Substitutions in a minibinder against an Ecp2 effector domain protein

The starting design was a 71-residue minibinder that laid its second and third helices against a largely helical surface of the target, an Ecp2 effector protein domain-containing protein from leotiomyceta.

Target sequence: MHFTLLTLLTTALAISQQVSAAATLERRDDAKCYSGGGKWGNEDQKAEARTKARECCNEIGTVIVPTNTQLKRCVDYSNGKIQFRIKNGFGHDQTLNPVNCSVALNLFVYLCERGGYDDTSKGWRGRADPGEGCDP

Starting binder: QTLNDIIEALKARLKEAEEQGDTDGAEFLQLLVRLVKAVKKQNDDGDPEKVALANAFIADQMAVHQEYVAQ

Co-folded model of the target and the binder:
């Protein structure tokens, strides 16, 4: 604990300074909710969207995604269309599995009224965007 | 319960997965920790609606993970 505590304090001080400066300069969090656009809908439609995300991830399956590339899918549900996107932000090729795909997409169905996205994380970057259509 | 409490509970499970050599479980839990931290950055830590949604999200993804591991 003493070595770990000292390490945590040193890391915390450096992280606090970086986080303060980075938070001032970095306006993008790892995950953000859209402030505009289509809503998921009622609780049944949200449940449907959660199922669509899992189905989409099961359909993609286990695949290697090259660094800085993305997989996009457009699905229908009872309240319109959903654009799903998973992007590899790891800095190297990485294997995507259905679980991590589901986590990365479903966050935005659960916690964002209009969906959301992650463009900055160093890892899996999800996007789930309900609306009238999908980007090409 | 707060979003920070949820994050700390996830970190404890992450430590257990790491100690057991469960690399797939650790990757899954690391992703959960990162994502709930992002939610915390944009919401009051004690927002009961966001806490409830985060718990529901985590419970659902834990079930997805358990099904995945069982196959």
């Amino acid at each position: 604990m003493h070595f770990t505590l000292l390490t945590l304090l040193t890391t915390a001080l450096a992280i606090s300074q970086q986080v303060s400066a980075a938070a001032t300069l970095e306006r993008r969090d790892d995950a953000k909710c859209y402030s505009g656009g289509g809503k998921w809908g009622n609780e049944d439609q949200k449940a449907e969207a959660r199922t669509k995300a899992r189905e989409c991830c099961n359909e993609i399956g286990t695949v290697i995604v090259p660094t800085n590339t993305q997989l996009k899918r457009c699905v229908d549900y009872s309240n319109g269309k959903i654009q799903f996107r998973i992007k590899n932000g790891f800095g190297h090729d990485q294997t995507l599995n259905p679980v991590n795909c589901s986590v990365a997409l479903n966050l935005f169905v659960y916690l964002c009224e209009r969906g959301g996205y992650d463009d900055t994380s160093k890892g899996w970057r999800g996007r789930a965007d309900p609306g009238e259509g999908c980007d090409p | 319960q707060t979003l920070n409490d949820i994050i700390e509970a996830l970190k404890a499970r992450l430590k257990e997965a790491e100690e057991q050599g469960d690399t797939d479980g650790a990757e899954f839990l690391q992703l959960l920790v990162r994502l709930v931290k992002a939610v915390k950055k944009q919401n009051d830590d004690g927002d009961p609606e966001k806490v409830a949604l985060a718990n529901a999200f985590i419970a659902d993804q834990m079930a997805v993970h358990q099904e995945y591991v069982a196959q």

The binder's Phe28, Leu31, Leu32, Leu35, Val39 and Phe57 covered a hydrophobic stripe formed by the target's Val99, Val103, Leu107, Tyr110 and Leu111, with hydrogen bonds around it. All structures and binding effects here are a prediction model's estimates, not measurements. Each mutant was made from the best binder so far, called the reference.

The first mutant was F57L. Phe57, on binder helix 3, had rested against the target's Val103, Asn106, Leu107 and Tyr110. Versus the reference, F57L was predicted to be a much weaker binder. Leucine reached only Tyr110, and the binder's Leu32 and Ala56 also lost contact, suggesting that it was too small to fill this site.

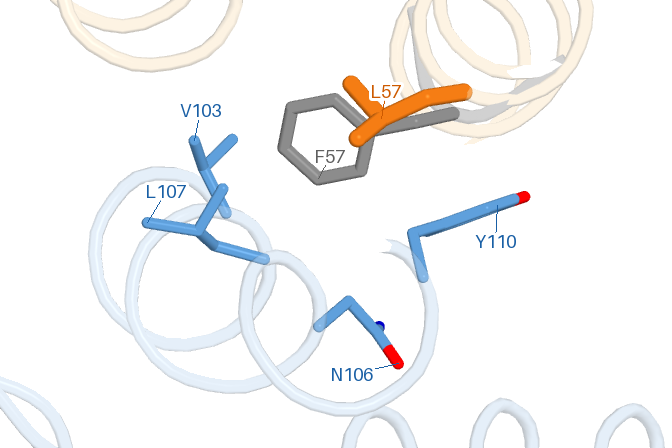
F57L, with the old side chain gray, the new one orange, and the target's Val103, Asn106, Leu107 and Tyr110 blue. Throughout, dashed lines are the polar contacts of just the one model drawn; the text follows the consensus of the predictions, so the two can differ.

Q42D replaced a helix 2 glutamine that hydrogen-bonded to the backbone of the target's Ala31. In this mutant, predicted recognition of the target was poorer. Aspartate made no lasting contact, probably because it is shorter and cannot donate a hydrogen bond.

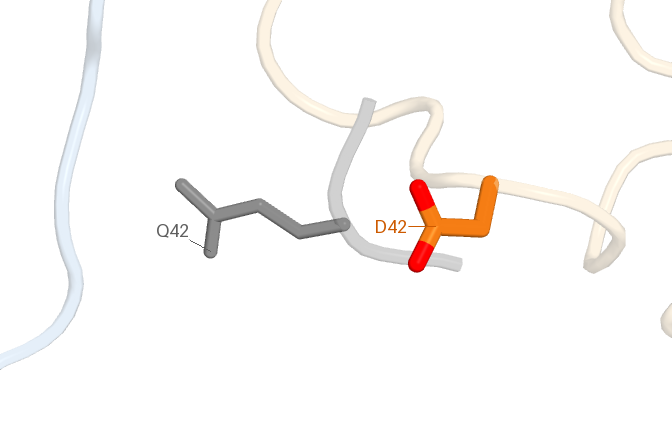
Q42D, with the old binder overlaid on the new pose and no target residue near enough to draw.

E27L and L53Y came together. Glu27 had hydrogen-bonded to the target's Gln94 and Asn100, while Leu53 touched its Leu111. So here was the deal: the pair was predicted to bind far worse. The binder shifted, with Leu27 meeting the target's Phe90 and Tyr53 its Tyr110. Losing the glutamate's hydrogen bonds was a plausible cause, though the tyrosine may have contributed.

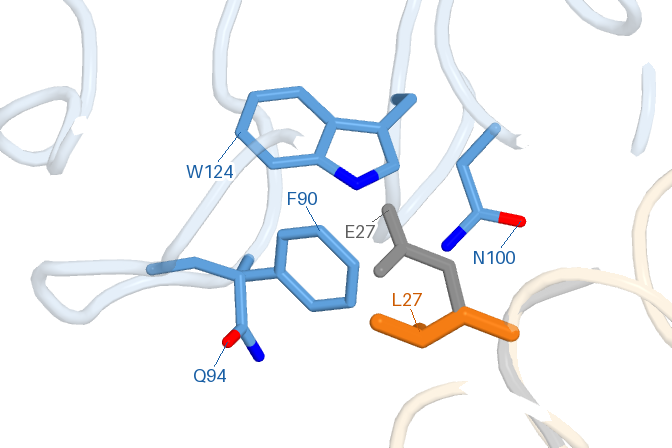
E27L near the target's Phe90, Gln94, Asn100 and Trp124, with the old binder overlaid on the new pose.

Next were F28H and F57Y. Phe28 had touched the target's Val99 and Val103, and Phe57 the patch from Val103 to Tyr110. Predicted binding persisted about unchanged, and the reference was kept. His28 touched only Val99, whereas Tyr57 preserved the phenylalanine's contacts and hydrogen-bonded to the backbone of Val103. Another aromatic ring apparently suited position 57, although a gain and a loss could have cancelled.

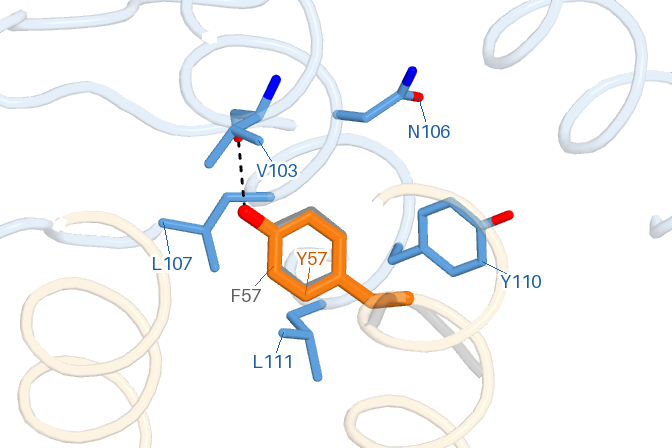
F57Y among the target's Val103, Asn106, Leu107, Tyr110 and Leu111.

V64I changed a helix 3 valine lying against the target's Arg54 and Val99. For this mutant, the modelled interface bound better, and it became the reference. Isoleucine kept the same partners, and its extra carbon may have filled the space more snugly. The gain came even though the binder's Gln61 lost a hydrogen bond to the target's Val103 backbone and its Tyr68 lost contact with the target's Pro98.

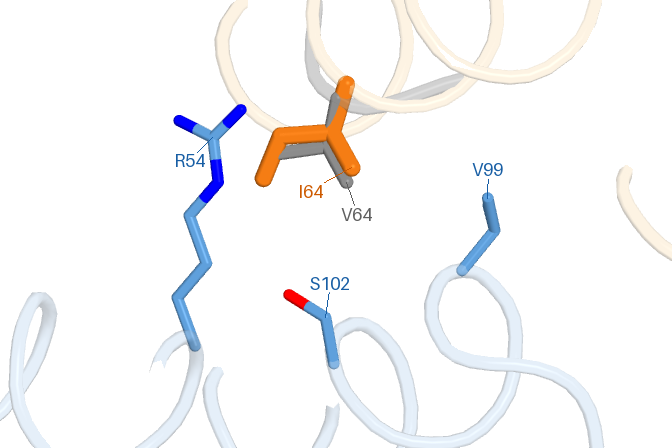
V64I beside the target's Arg54, Val99 and Ser102.

K41H altered a helix 2 lysine that, in this reference, leaned on the target's loop residue Arg27 and hydrogen-bonded to its backbone. With K41H, the binder was predicted to hold the target less firmly. Histidine only grazed Arg27 and Arg28, perhaps lacking the reach of lysine's flexible, charged side chain.

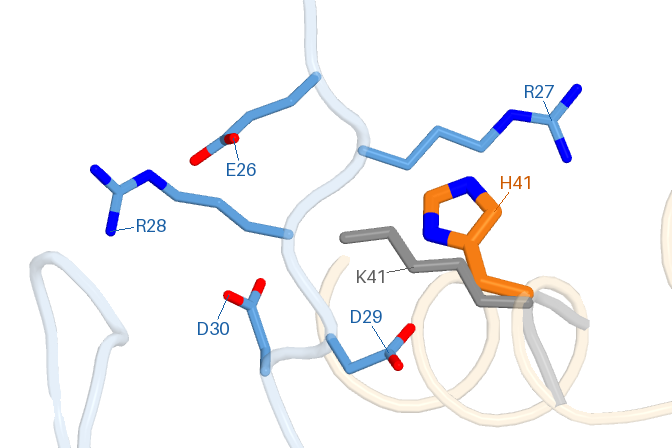
K41H beside the target's Glu26 through Asp30.

A38L replaced a helix 2 alanine that touched the target's Ala31. Versus the reference, this was computed to be a much weaker binder. Leucine reached the target's Asp30 as well, but the pose moved, separating Ile64 from the target's Val99 and breaking the salt bridge from Glu67 to the target's Arg54. The added bulk probably levered helix 3 out of place.

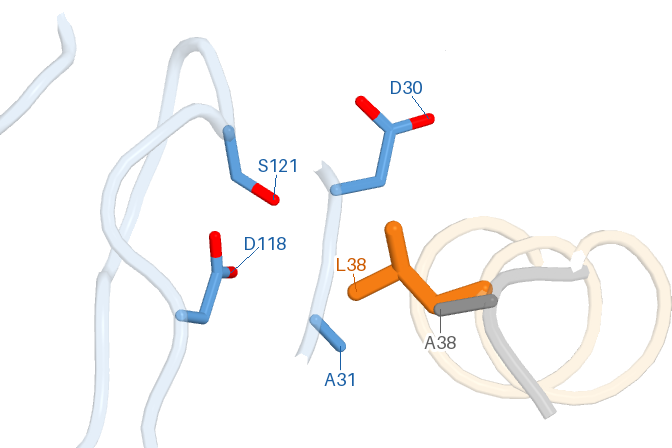
A38L among the target's Asp30, Ala31, Asp118 and Ser121.

F57V and E67V changed both the ring lying against the target's Val103 and Tyr110 and the glutamate paired with its Arg54. Predicted binding deteriorated sharply. The binder could not be placed reliably, so there were no new contacts to interpret. Given F57L, shrinking position 57 was a likely contributor, but removing the salt bridge could also have mattered.

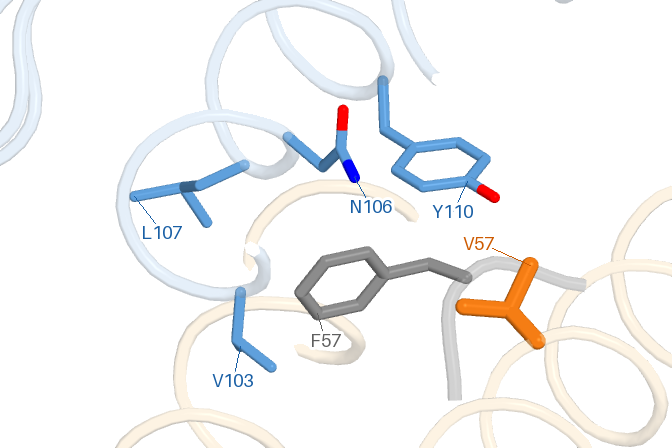
F57V with the target's Val103, Asn106, Leu107 and Tyr110.

K41R returned to the lysine that bonded to the backbone of the target's Arg27. The modelled interface of this mutant bound worse. The pose shifted, and arginine merely brushed the target's Glu26, Asp29 and Asp30. Taken with K41H, this suggested that lysine's particular shape mattered and that positive charge alone was insufficient.

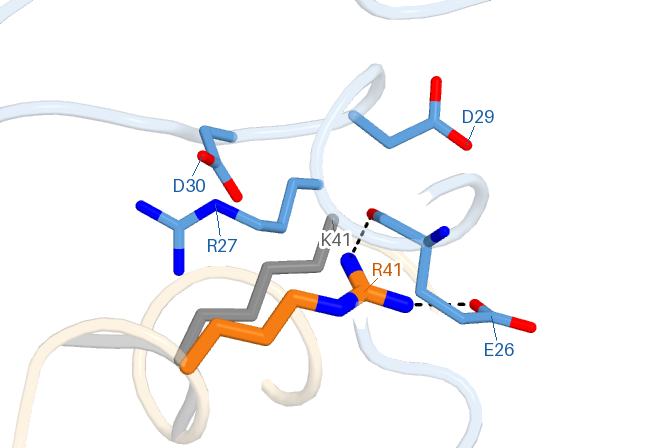
K41R near the target's Glu26, Arg27, Asp29 and Asp30, with the old binder overlaid on the new pose.

A54G changed a helix 3 alanine in glancing contact with the target's Leu111. With A54G, the binder was expected to hold the target far less firmly. Glycine had no consistent partner, and the binder settled differently. The contacts hardly explained so large an effect, but glycine's flexibility may have destabilized the helix.

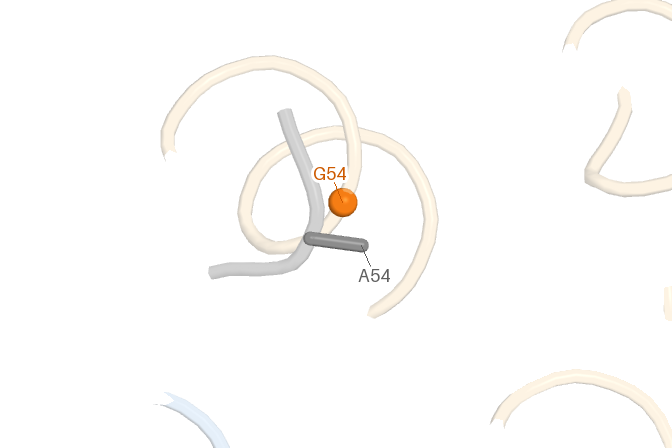
A54G, with no target residue within drawing distance.

Q61L was paired with E67Y. Gln61 had hydrogen-bonded to the target's Ser102 and touched its Val103, while Glu67 formed the salt bridge to its Arg54. Versus the reference, the pair was predicted to be far weaker. No trustworthy arrangement of the complex emerged. Both substitutions removed polar interactions, and neither could be blamed alone.

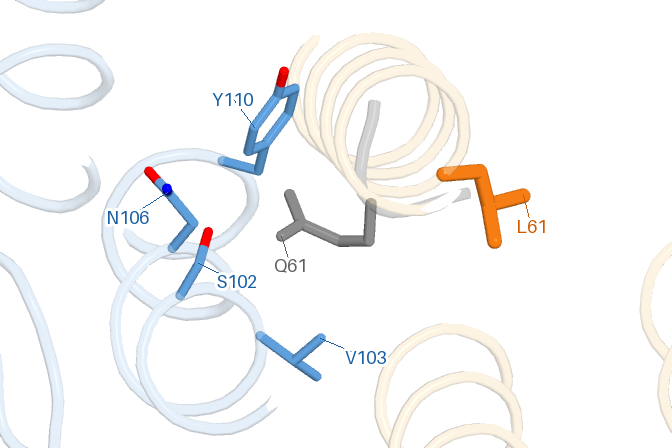
Q61L near the target's Ser102, Val103, Asn106 and Tyr110, with the mutant overlaid on the earlier pose.

Q61M was paired with Y68W, changing the same glutamine and a helix 3 tyrosine that touched the target's Asn97 and Val99. In this mutant, predicted recognition was better, so both substitutions joined V64I in the reference. Met61 lay along the target's Ser102, Val103 and Asn106, and Trp68 covered its Asn97, Pro98 and Val99. Broader packing by the flexible methionine and the larger ring probably outweighed the lost hydrogen bond, though their shares were unknown.

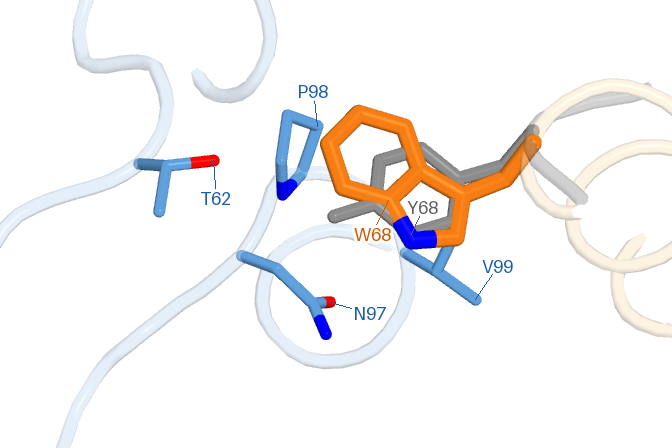
Y68W beside the target's Thr62, Asn97, Pro98 and Val99.

R34E came with F57L. Arg34, on helix 2, had formed a salt bridge with the target's Asp118 and hydrogen bonds to its Ser121 and Trp124 backbone, while Phe57 occupied its usual patch. Here was the deal with this mutant: it was computed to bind far worse. In a shifted pose, Glu34 paired with the target's Arg28 and touched its Thr24, and Leu57 kept only Asn106 and Tyr110. Reversing the charge near Asp118 probably hurt, but F57L had already been very costly alone.

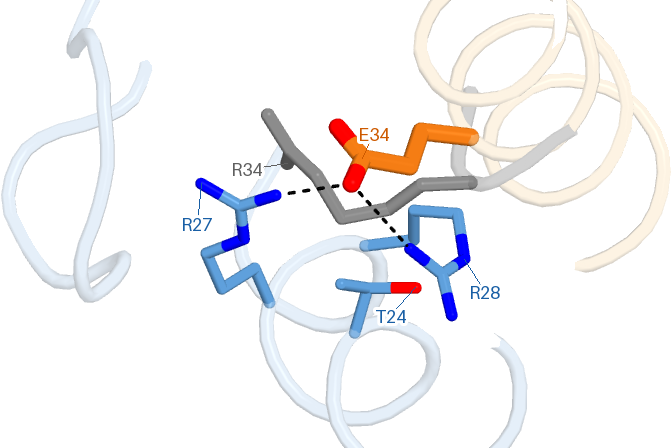
R34E near the target's Thr24, Arg27 and Arg28, with the old binder overlaid on the new pose.

R34G changed only that arginine, the partner of the target's Asp118, Ser121 and Trp124. Predicted binding deteriorated. Gly34 made just a faint contact with the target's Asp29. The lost polar network was the likely reason, possibly compounded by glycine's poor fit in a helix.

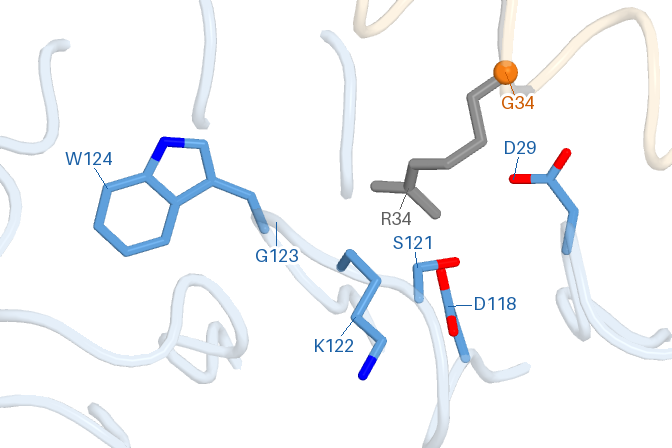
R34G with the target's Asp29, Asp118 and Ser121 through Trp124.

K50Y replaced a helix 3 lysine that hydrogen-bonded to the backbone of the target's Leu111. For this mutant, the computed interface bound worse. Tyrosine scarcely reached Leu111, and the binder's Ala38 and Trp68 also lost some contact. The ring presumably could not stand in for lysine's amine at that backbone.

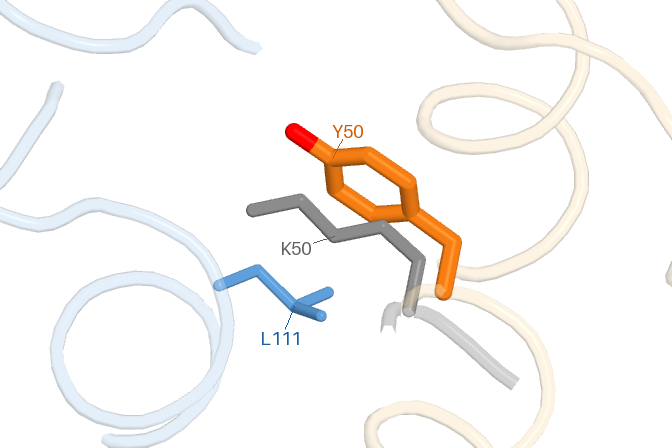
K50Y beside the target's Leu111.

E27A changed the helix 2 glutamate that now hydrogen-bonded to the target's strand residues Gln94 and Trp124. With E27A, the binder was predicted to hold the target much less firmly. Alanine found no stable partner and no other contacts changed, which pointed to those hydrogen bonds as an important anchor.

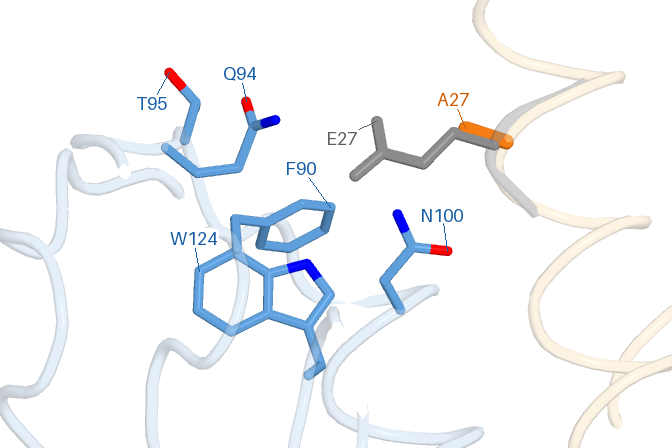
E27A with the target's Phe90, Gln94, Thr95, Asn100 and Trp124.

A38I and L53I came together. Ala38 had sat against the target's Asp30 and Ala31, and Leu53 against its Leu111. Versus the reference, this mutant was expected to be the weaker binder. Ile38 kept the same partners, while Ile53 moved to the target's Tyr110. Crowding at position 38 would agree with A38L, but the altered packing at 53 was also a candidate.

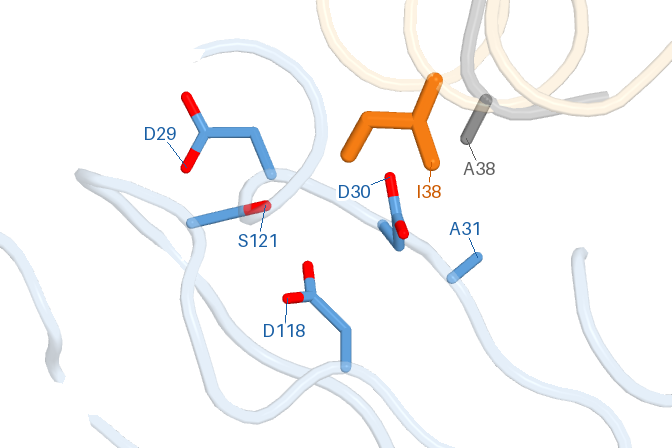
A38I among the target's Asp29, Asp30, Ala31, Asp118 and Ser121.

E27F and A54K replaced the glutamate bonded to the target's Gln94 and Trp124 and the alanine skimming its Leu111. In this mutant, predicted recognition was far poorer, and the binder's placement was too uncertain to read. Phenylalanine could not supply the glutamate's hydrogen bonds, which likely hurt as it had with alanine, and lysine may also have been too large for position 54.

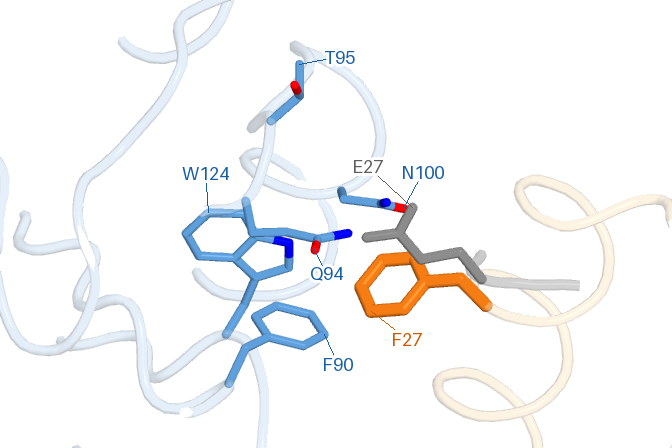
E27F near the target's Phe90, Gln94, Asn100 and Trp124, with the mutant overlaid on the earlier pose.

The best design overall carried Q61M, V64I and Y68W. It was predicted to bind far better than the starting design, with a confidently modelled interface.

Final binder: QTLNDIIEALKARLKEAEEQGDTDGAEFLQLLVRLVKAVKKQNDDGDPEKVALANAFIADMMAIHQEWVAQ

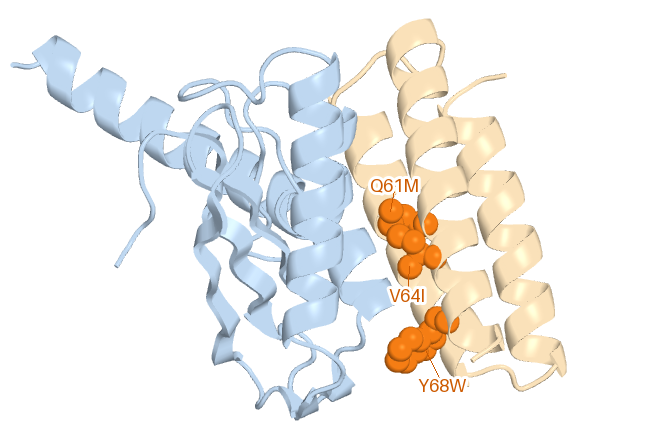
The whole final complex, with the target pale blue, the binder pale orange and the side chains that differ from the start as orange spheres.

For this target, the predictions favored hydrophobic cover over the stripe from Val99 to Leu111, centred on an aromatic ring at binder position 57. Phenylalanine served there, and tyrosine was tolerated alongside F28H. The gains came farther along helix 3, from isoleucine at 64 and from methionine at 61 together with tryptophan at 68.

Around that core, they favored specific polar side chains on the binder: Glu27 for the target's Gln94 and Trp124, Arg34 for its Asp118 and Ser121, Lys41 and Gln42 for its loop from Arg27 to Ala31, and Lys50 for its Leu111 backbone. The binder's Leu53 and Glu67 also seemed worth keeping, though neither was changed alone, and alanine remained the best residue tried at 38 and 54. The changes to avoid were smaller aliphatic residues at 57, nonpolar residues at 27, bulk at 38 and glycine at 34 or 54.